Target, an N-acetyltransferase domain-containing protein from Pirellulaceae: MKIRLLEIGPDLEIGTLSTDAPYLLADVVRASTELYSTVAAIRPWVCYLAEEDGSICGTCGFKGPPSNGKAEIAYFTFPGNESRGIATEMGRSLVEIATRADDSVQVFAQTLPSRNASHRVLEKLGFRPSVTIHHPDDGEVLEWLYSPV

Starting minibinder: MKELFEEIEKLVKKHLKEFGFRLLEAKFEVDEDGVIEVEVKYVLSSIGEDEEVDPSQIKELSFLMPADEKNPDIMVKAKIQANFALFKPIRSND

Predicted starting complex, target first:
């Protein structure tokens, strides 16, 4: 399986992209652009679309440039493409991007605490659970640190 | 159109609950292309329905939905999941 990451930025022409979920694509691009208005969009610490065989099948990226030596990743596979292979490839690509850009940065992710599909993906990628963080307004999340053996 | 809005609201309520949230309000606007823009306000489910909701506890998300969406349940779920996975605001513990 081979995926290509396309940067979500001012040069992205959404109308030229192919996907089974065009309104979800539009939502993702709008939300990513909104994130850029709250955090700096500094390459390569940005958001991407994932393309497989000419079709956008997911999205992934960093929730901002490194802060306090850490950078958070996230990913989401579009419906009908729920393959642990796609989410795993997105996560692997982001870790490679981060390591190439600055190998001193701690890559991390956050998930719901109860067992779910993201736990499996993060385990495959070499992340390890670290701490449960309590957000008074958002509930609890489990933080995962990239800690390859 | 009213029936479609009610269906979307029901699906939003259902999938927010799965993530531990309770729907406060859904608003619907139809854009120039006939696409529905859904604006959602929600809170943690732990805040009871009889409790006063502080404005700082209210969260918002929005998404687009075509009127002829073939799989509205799957798509509403996906839009909520994407919002929570990718774009949840950073909080004070950051």
């Amino acid at each position: 399986m081979k995926i290509r990451l396309l940067e979500i930025g001012p040069d992205l022409e959404i109308g030229t992209l192919s996907t089974d979920a065009p309104y979800l694509l539009a939502d993702v691009v709008r939300a990513s652009t909104e994130l850029y208005s709250t955090v700096a969009a500094i390459r390569p610490w940005v958001c991407y679309l994932a393309e497989e065989d000419g079709s956008i099948c997911g999205t992934c990226g960093f929730k901002g440039p490194p802060s306090n030596g850490k950078a958070e990743i996230a990913y989401f596979t579009f419906p009908g493409n729920e393959s642990r292979g796609i989410a795993t490839e997105m996560g692997r690509s982001l870790v490679e991007i981060a390591t190439r850009a600055d190998d001193s940065v701690q890559v991390f992710a956050q998930t719901l605490p109860s067992r779910n599909a993201s736990h499996r993906v993060l385990e495959k990628l070499g992340f390890r659970p670290s701490v449960t963080i309590h957000h008074p307004d958002d509930g609890e999340v489990l933080e995962w640190l990239y800690s390859p053996v | 159109m009213k029936e479609l809005f009610e269906e979307i609201e029901k699906l939003v309520k259902k999938h927010l609950k799965e993530f531990g949230f309770r729907l406060l309000e859904a608003k619907f606007e139809v854009d120039e292309d006939g696409v529905i823009e859904v604006e959602v306000k929600y809170v943690l489910s732990s805040i009871g329905e009889d409790e006063e909701v502080d404005p700082s506890q209210i969260k918002e998300l929005s998404f687009l939905m075509p009127a002829d969406e073939k799989n509205p349940d799957i798509m509403v779920k996906a839009k909520i999941q994407a919002n929570f996975a990718l774009f949840k605001p950073i909080r004070s513990n950051d």

All structures and binding changes described here were predicted by computation, and none was observed in an experiment.

## Trial 1: L86M

L86M, in the binder's second helix, was predicted to boost binding greatly. The leucine had rested against target T59, A74, Y75 and F76, and methionine kept this site while exchanging F76 for C60. Its longer, unbranched side chain may have fitted the pocket more easily. The variant became the parent sequence.

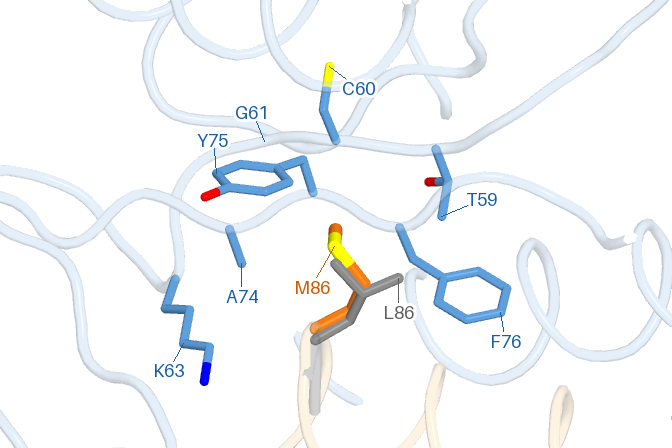
L86M, with the old side chain in gray, the new one in orange, and target residues including T59, C60, A74, Y75 and F76 in blue. Throughout, dashed lines are the polar contacts of just the one model drawn; the text goes by what most predictions agree on, which may be fewer bonds.

## Trial 2: A85N/M86L/P89A

A85N/M86L/P89A was predicted to be beneficial. The binder shifted, and its residue 85 traded a backbone hydrogen bond to target K63 for a side-chain bond to the backbone of target Y75. The restored L86 occupied a new site against target A31 and L35.

In the binder's tail, P89 had made no stable contact, whereas A89 met target Q110, T111 and V141 and hydrogen-bonded through its backbone to D138. Replacing proline frees a backbone NH, which may have helped, although no edit was isolated. All three were carried forward into the parent sequence.

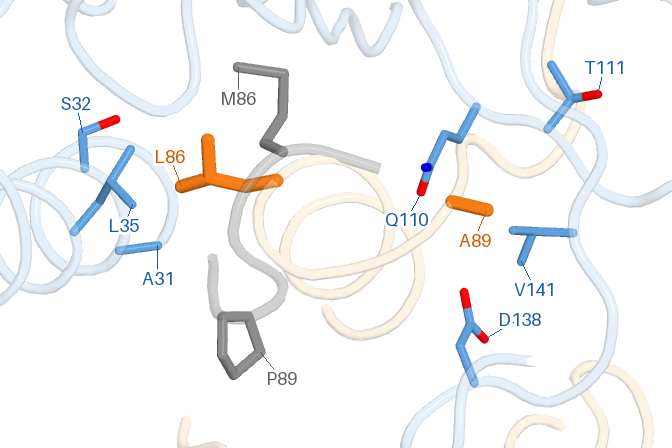
M86L and P89A with target A31, L35, Q110, T111, D138 and V141.

## Trial 3: L44V/Q81W/I90M

L44V/Q81W/I90M was predicted to be highly damaging. In the parent sequence, strand residue L44 lay against target D137 and D138, and helix residue Q81 against target F76. Tail residue I90 touched target A74 and Y75 and paired its backbone with that of Q110. The variant could not be placed reliably on the target, leaving the cause unresolved, and it was dropped.

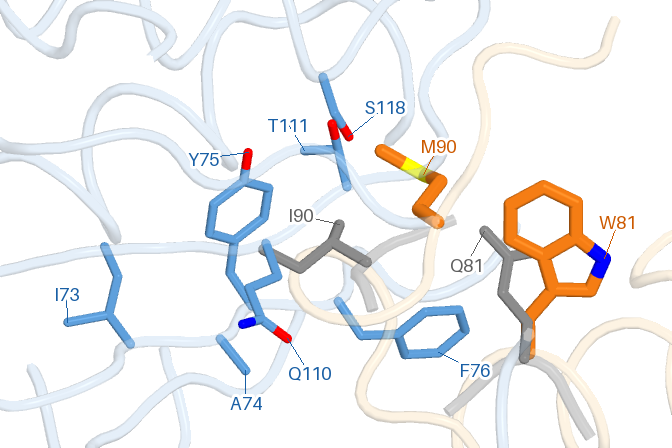
I90M and Q81W overlaid on the parent's pose, with target A74, Y75, F76 and Q110.

## Trial 4: L86K/R91E/N93D

With L86K/R91E/N93D, the design was predicted to bind much worse. Binder K86 and D93 formed salt bridges to target E34 and R120, respectively, but gave up contacts with L35, F76 and T77. Reversing the charge at tail position 91 removed its bridge to target D138, and the glutamate bonded to T77 instead. The binder moved, also separating its E37 from target R30. The new charge pairs apparently did not repay these losses, and the parent sequence stood.

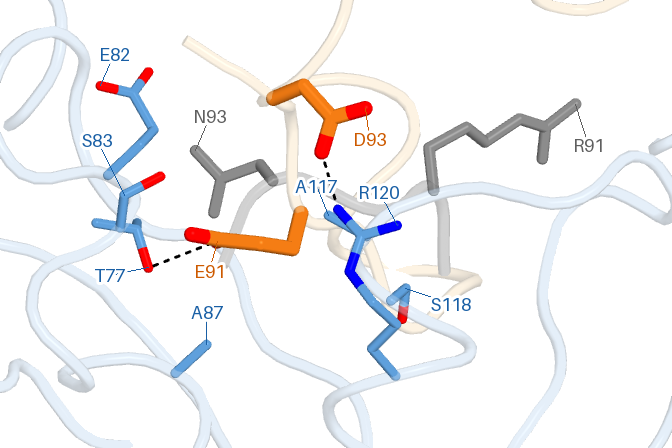
R91E and N93D near target T77, A117, S118 and R120, with the old binder overlaid on the new pose.

## Trial 5: S92L

The tail edit S92L was predicted to diminish binding sharply. Serine had sat beside target N116 and A117, hydrogen-bonding to the A117 backbone. Leucine instead settled against target A74, Y75, T111 and L122, partly where binder I90 had been. A second hydrophobic residue may have pulled the tail out of register, and the shifted binder lost salt bridges to target R30 and D137. Serine was retained.

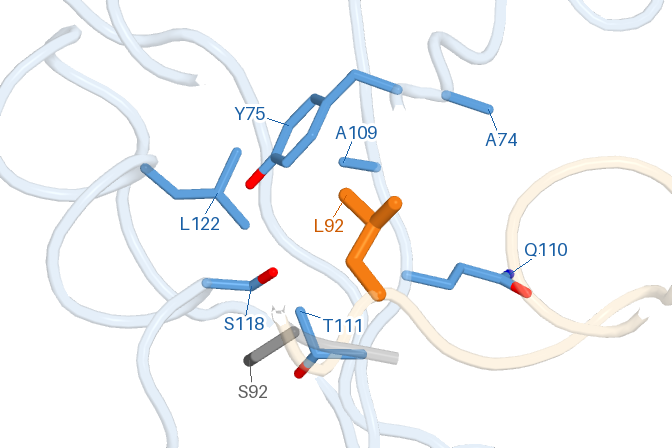
S92L near target A74, Y75, T111 and L122, with the old binder overlaid on the new pose.

## Trial 6: L64D

L64D, in the binder's third strand, was predicted to be strongly deleterious. Leucine had leaned on target Y23 while its backbone bonded to D27, but aspartate held no lasting contact. It offered little nonpolar surface to the ring and may have been repelled by D27. Binder V35 and E37 also lost their partners, target Y23 and R30, and the edit was discarded.

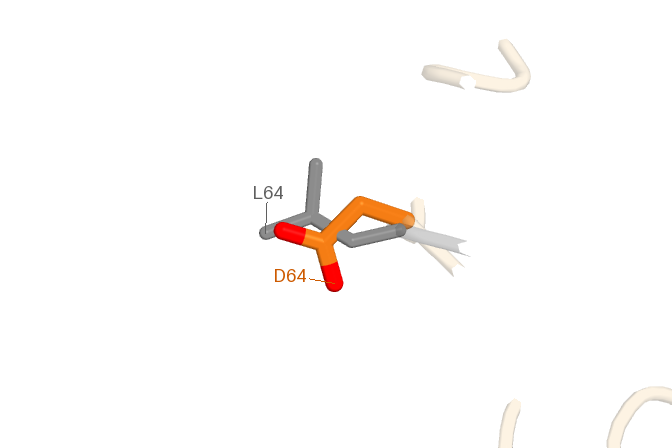
L64D with the old binder overlaid on the new pose and no target residue near enough to draw.

## Trial 7: F63P/F87Y/D94Y

F63P/F87Y/D94Y was predicted to diminish binding severely. Binder F63 had only grazed target D27, while F87 covered target A31, E34 and L35, and the terminal D94 engaged target E82 and S83. No dependable arrangement emerged for the variant. Proline could have disrupted the third strand, but either tyrosine might also have been responsible. None of the edits was kept.

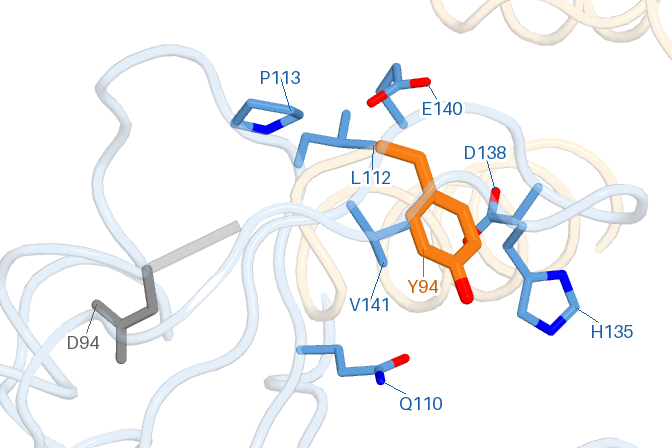
D94Y overlaid on the parent's pose, with target Q110, L112, H135, D138 and V141.

## Trial 8: P66E

P66E, in the third strand, was predicted to be neutral. Glutamate touched target Y23 as proline had, perhaps because its methylene groups supplied a similar surface. With no clear gain, the parent sequence kept proline.

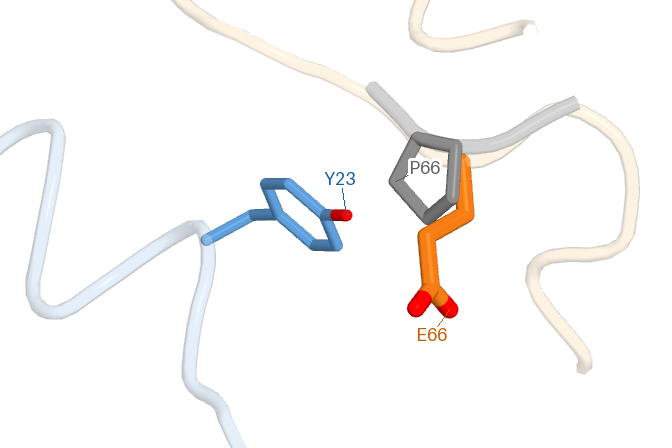
P66E beside target Y23.

## Trial 9: Q81R

The Q81R variant was predicted to bind far worse. Arginine kept glutamine's contact with target F76, but the binder shifted. Its L86 and F87 left target L35, which its I90 now touched, and its K59 lost a salt bridge to target D137. The larger side chain may have displaced the second helix, and it was not adopted.

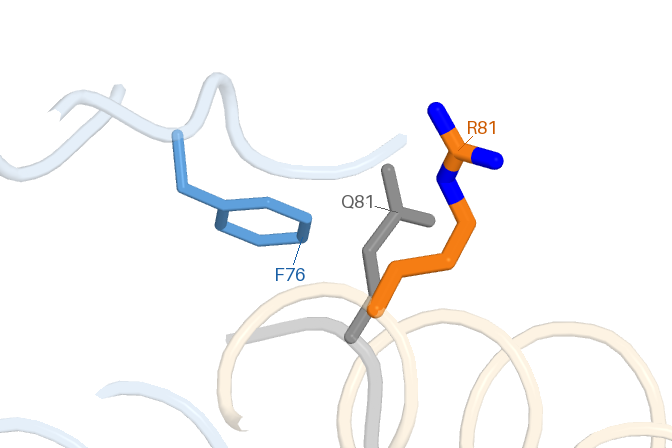
Q81R beside target F76.

## Trial 10: L44I/F63L/F87A

L44I/F63L/F87A was predicted to be very damaging. The strand edits changed little locally: I44 still met target D137 and D138, and L63 remained marginal to target D27. Binder A87, however, lost phenylalanine's hold on target A31, E34 and L35, and binder L86 left that helix too. Reduced hydrophobic coverage was a plausible cause, though F87A was not tested alone. The parent sequence was unchanged.

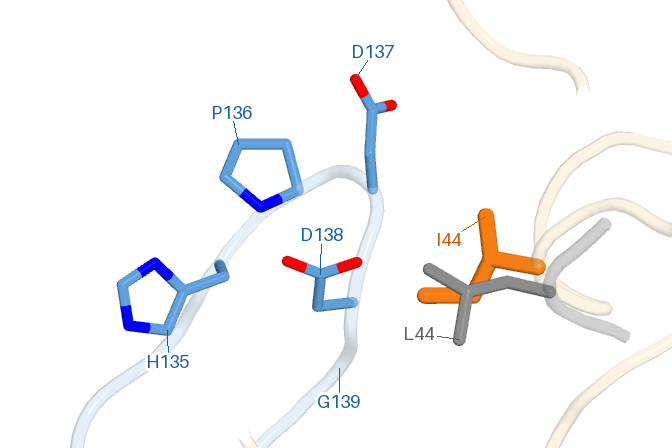
L44I with target residues H135 through G139.

## Trial 11: F21M/E37L/R91E

Together, F21M/E37L/R91E were predicted to diminish binding substantially. Position 21, in the binder's first strand, stayed peripheral. Binder L37 could not replace glutamate's salt bridge to target R30, and E91 kept target L112 but lost the bridge to D138. Either broken charge pair could have contributed, and the variant was set aside.

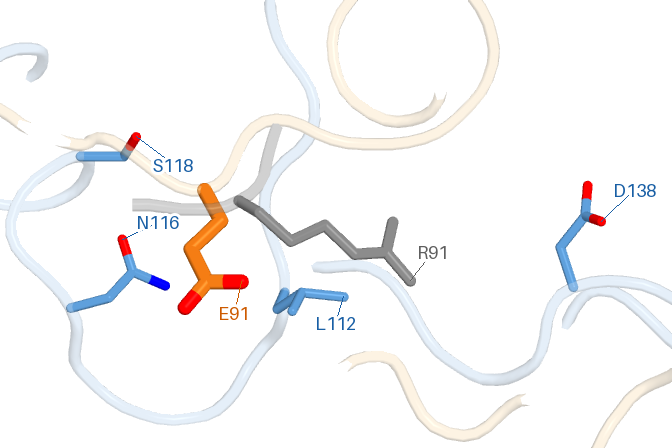
R91E with target L112, N116, S118 and D138.

## Trial 12: F21W/L64V/R91A

Much worse binding was predicted for F21W/L64V/R91A. Binder W21 made fuller contact with target D138, but A91 reached neither D138 nor L112. Binder V64 still touched target Y23 but lacked the backbone bond to D27, and binder E37 and S62 both released target R30. The lost polar contacts probably outweighed the added bulk. The parent sequence remained in place.

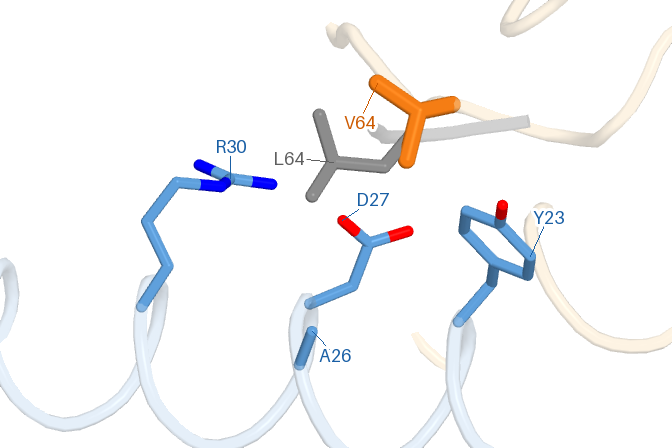
L64V with target Y23, A26, D27 and R30.

## Trial 13: Q81W/K88H/S92V

Q81W/K88H/S92V was predicted to be markedly deleterious. Binder W81 stayed on target F76, and H88 exchanged lysine's hydrogen bond to the target D137 backbone for one to D138. Binder V92, lacking serine's hydroxyl, moved from target N116 and A117 to S118. Strand contacts with target Y23 and R30 were also lost. The effects of the edits could not be separated, and all were dropped.

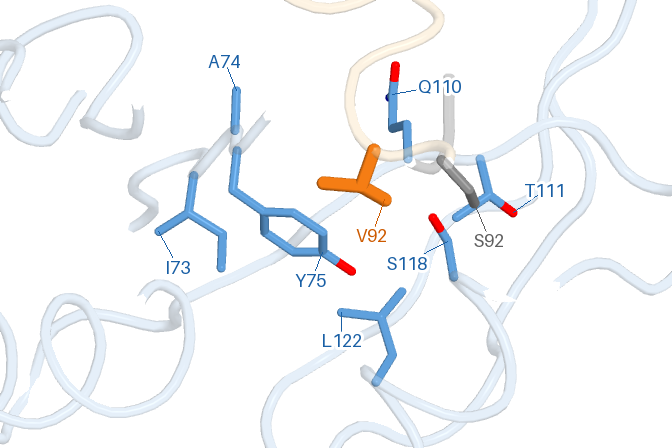
S92V near target A74, Y75, T111 and S118, with the old binder overlaid on the new pose.

## Trial 14: F21L/E37D/K88Y

The design carrying F21L/E37D/K88Y was predicted to bind far worse, and its placement was too uncertain to assign contacts. Binder F21 had been peripheral, whereas E37 had paired with target R30 and K88 had engaged target K63, D137 and D138. A shorter acid or the loss of lysine's charge might have mattered, but this remained conjecture. The parent sequence was kept.

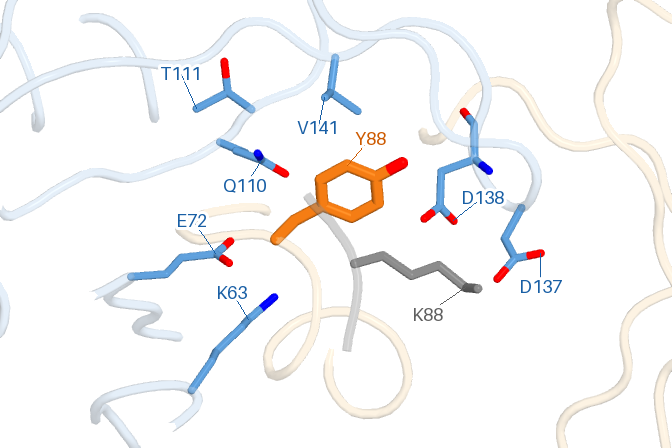
K88Y with target K63, E72, Q110, D137 and D138.

## Trial 15: P66A

P66A was predicted to diminish binding greatly. Alanine still touched target Y23, yet binder A78 lost target L24, and binder L86 lost target A31 and L35. Since glutamate had been tolerated, the proline ring itself seemed dispensable. Alanine may have been too small, though the local contacts did not explain the distant losses. Proline stayed.

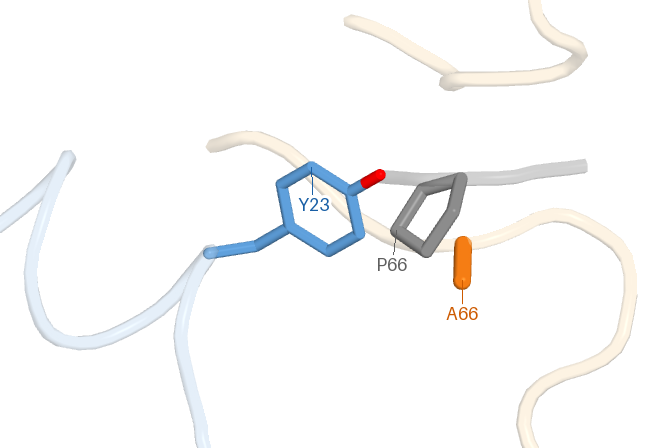
P66A beside target Y23.

## Trial 16: A82N

In the second helix, A82N was predicted to be severely damaging. Asparagine kept alanine's contact with target F76 and added V28, while binder L64 and L86 came away from target Y23 and L35, respectively. A larger, polar residue may have suited this nonpolar spot poorly. The edit was not carried forward.

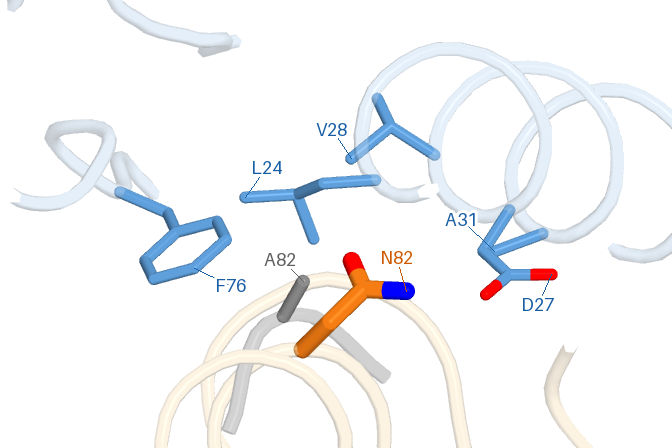
A82N with target L24, D27, V28, A31 and F76.

## The resulting design

The best design came from trial 2. It differed from the start by A85N/P89A and was predicted to bind far better, with a confidently modelled interface.

Final sequence: MKELFEEIEKLVKKHLKEFGFRLLEAKFEVDEDGVIEVEVKYVLSSIGEDEEVDPSQIKELSFLMPADEKNPDIMVKAKIQANFNLFKAIRSND

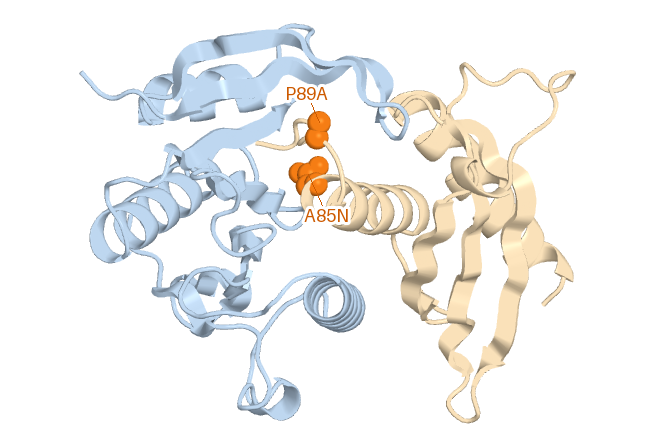
The final complex, with the target in pale blue, the binder in pale orange and the side chains changed from the start as orange spheres.

The predictions favored a binder whose tail lay along the target: small A89 by target Q110, T111 and V141, hydrophobic I90 on target A74 and Y75, and small, polar S92 at target A117. In the second helix, they favored N85 bonding to the target Y75 backbone, Q81 and compact A82 against target F76, and large hydrophobic residues at 86 and 87 over target A31 and L35.

They also favored nonpolar surface from binder V35, L64 and P66 around target Y23, an acid at binder 37 facing target R30, and basic K59, K88 and R91 near target D137 and D138. Single edits argued against aspartate at binder 64, alanine at 66, arginine at 81, asparagine at 82 and leucine at 92. Combined edits suggested, less firmly, avoiding a small residue at 87 or the loss of the charge pairs. New local contacts were generally not favored when they came at the cost of the binder's hold on target Y23, R30 or L35.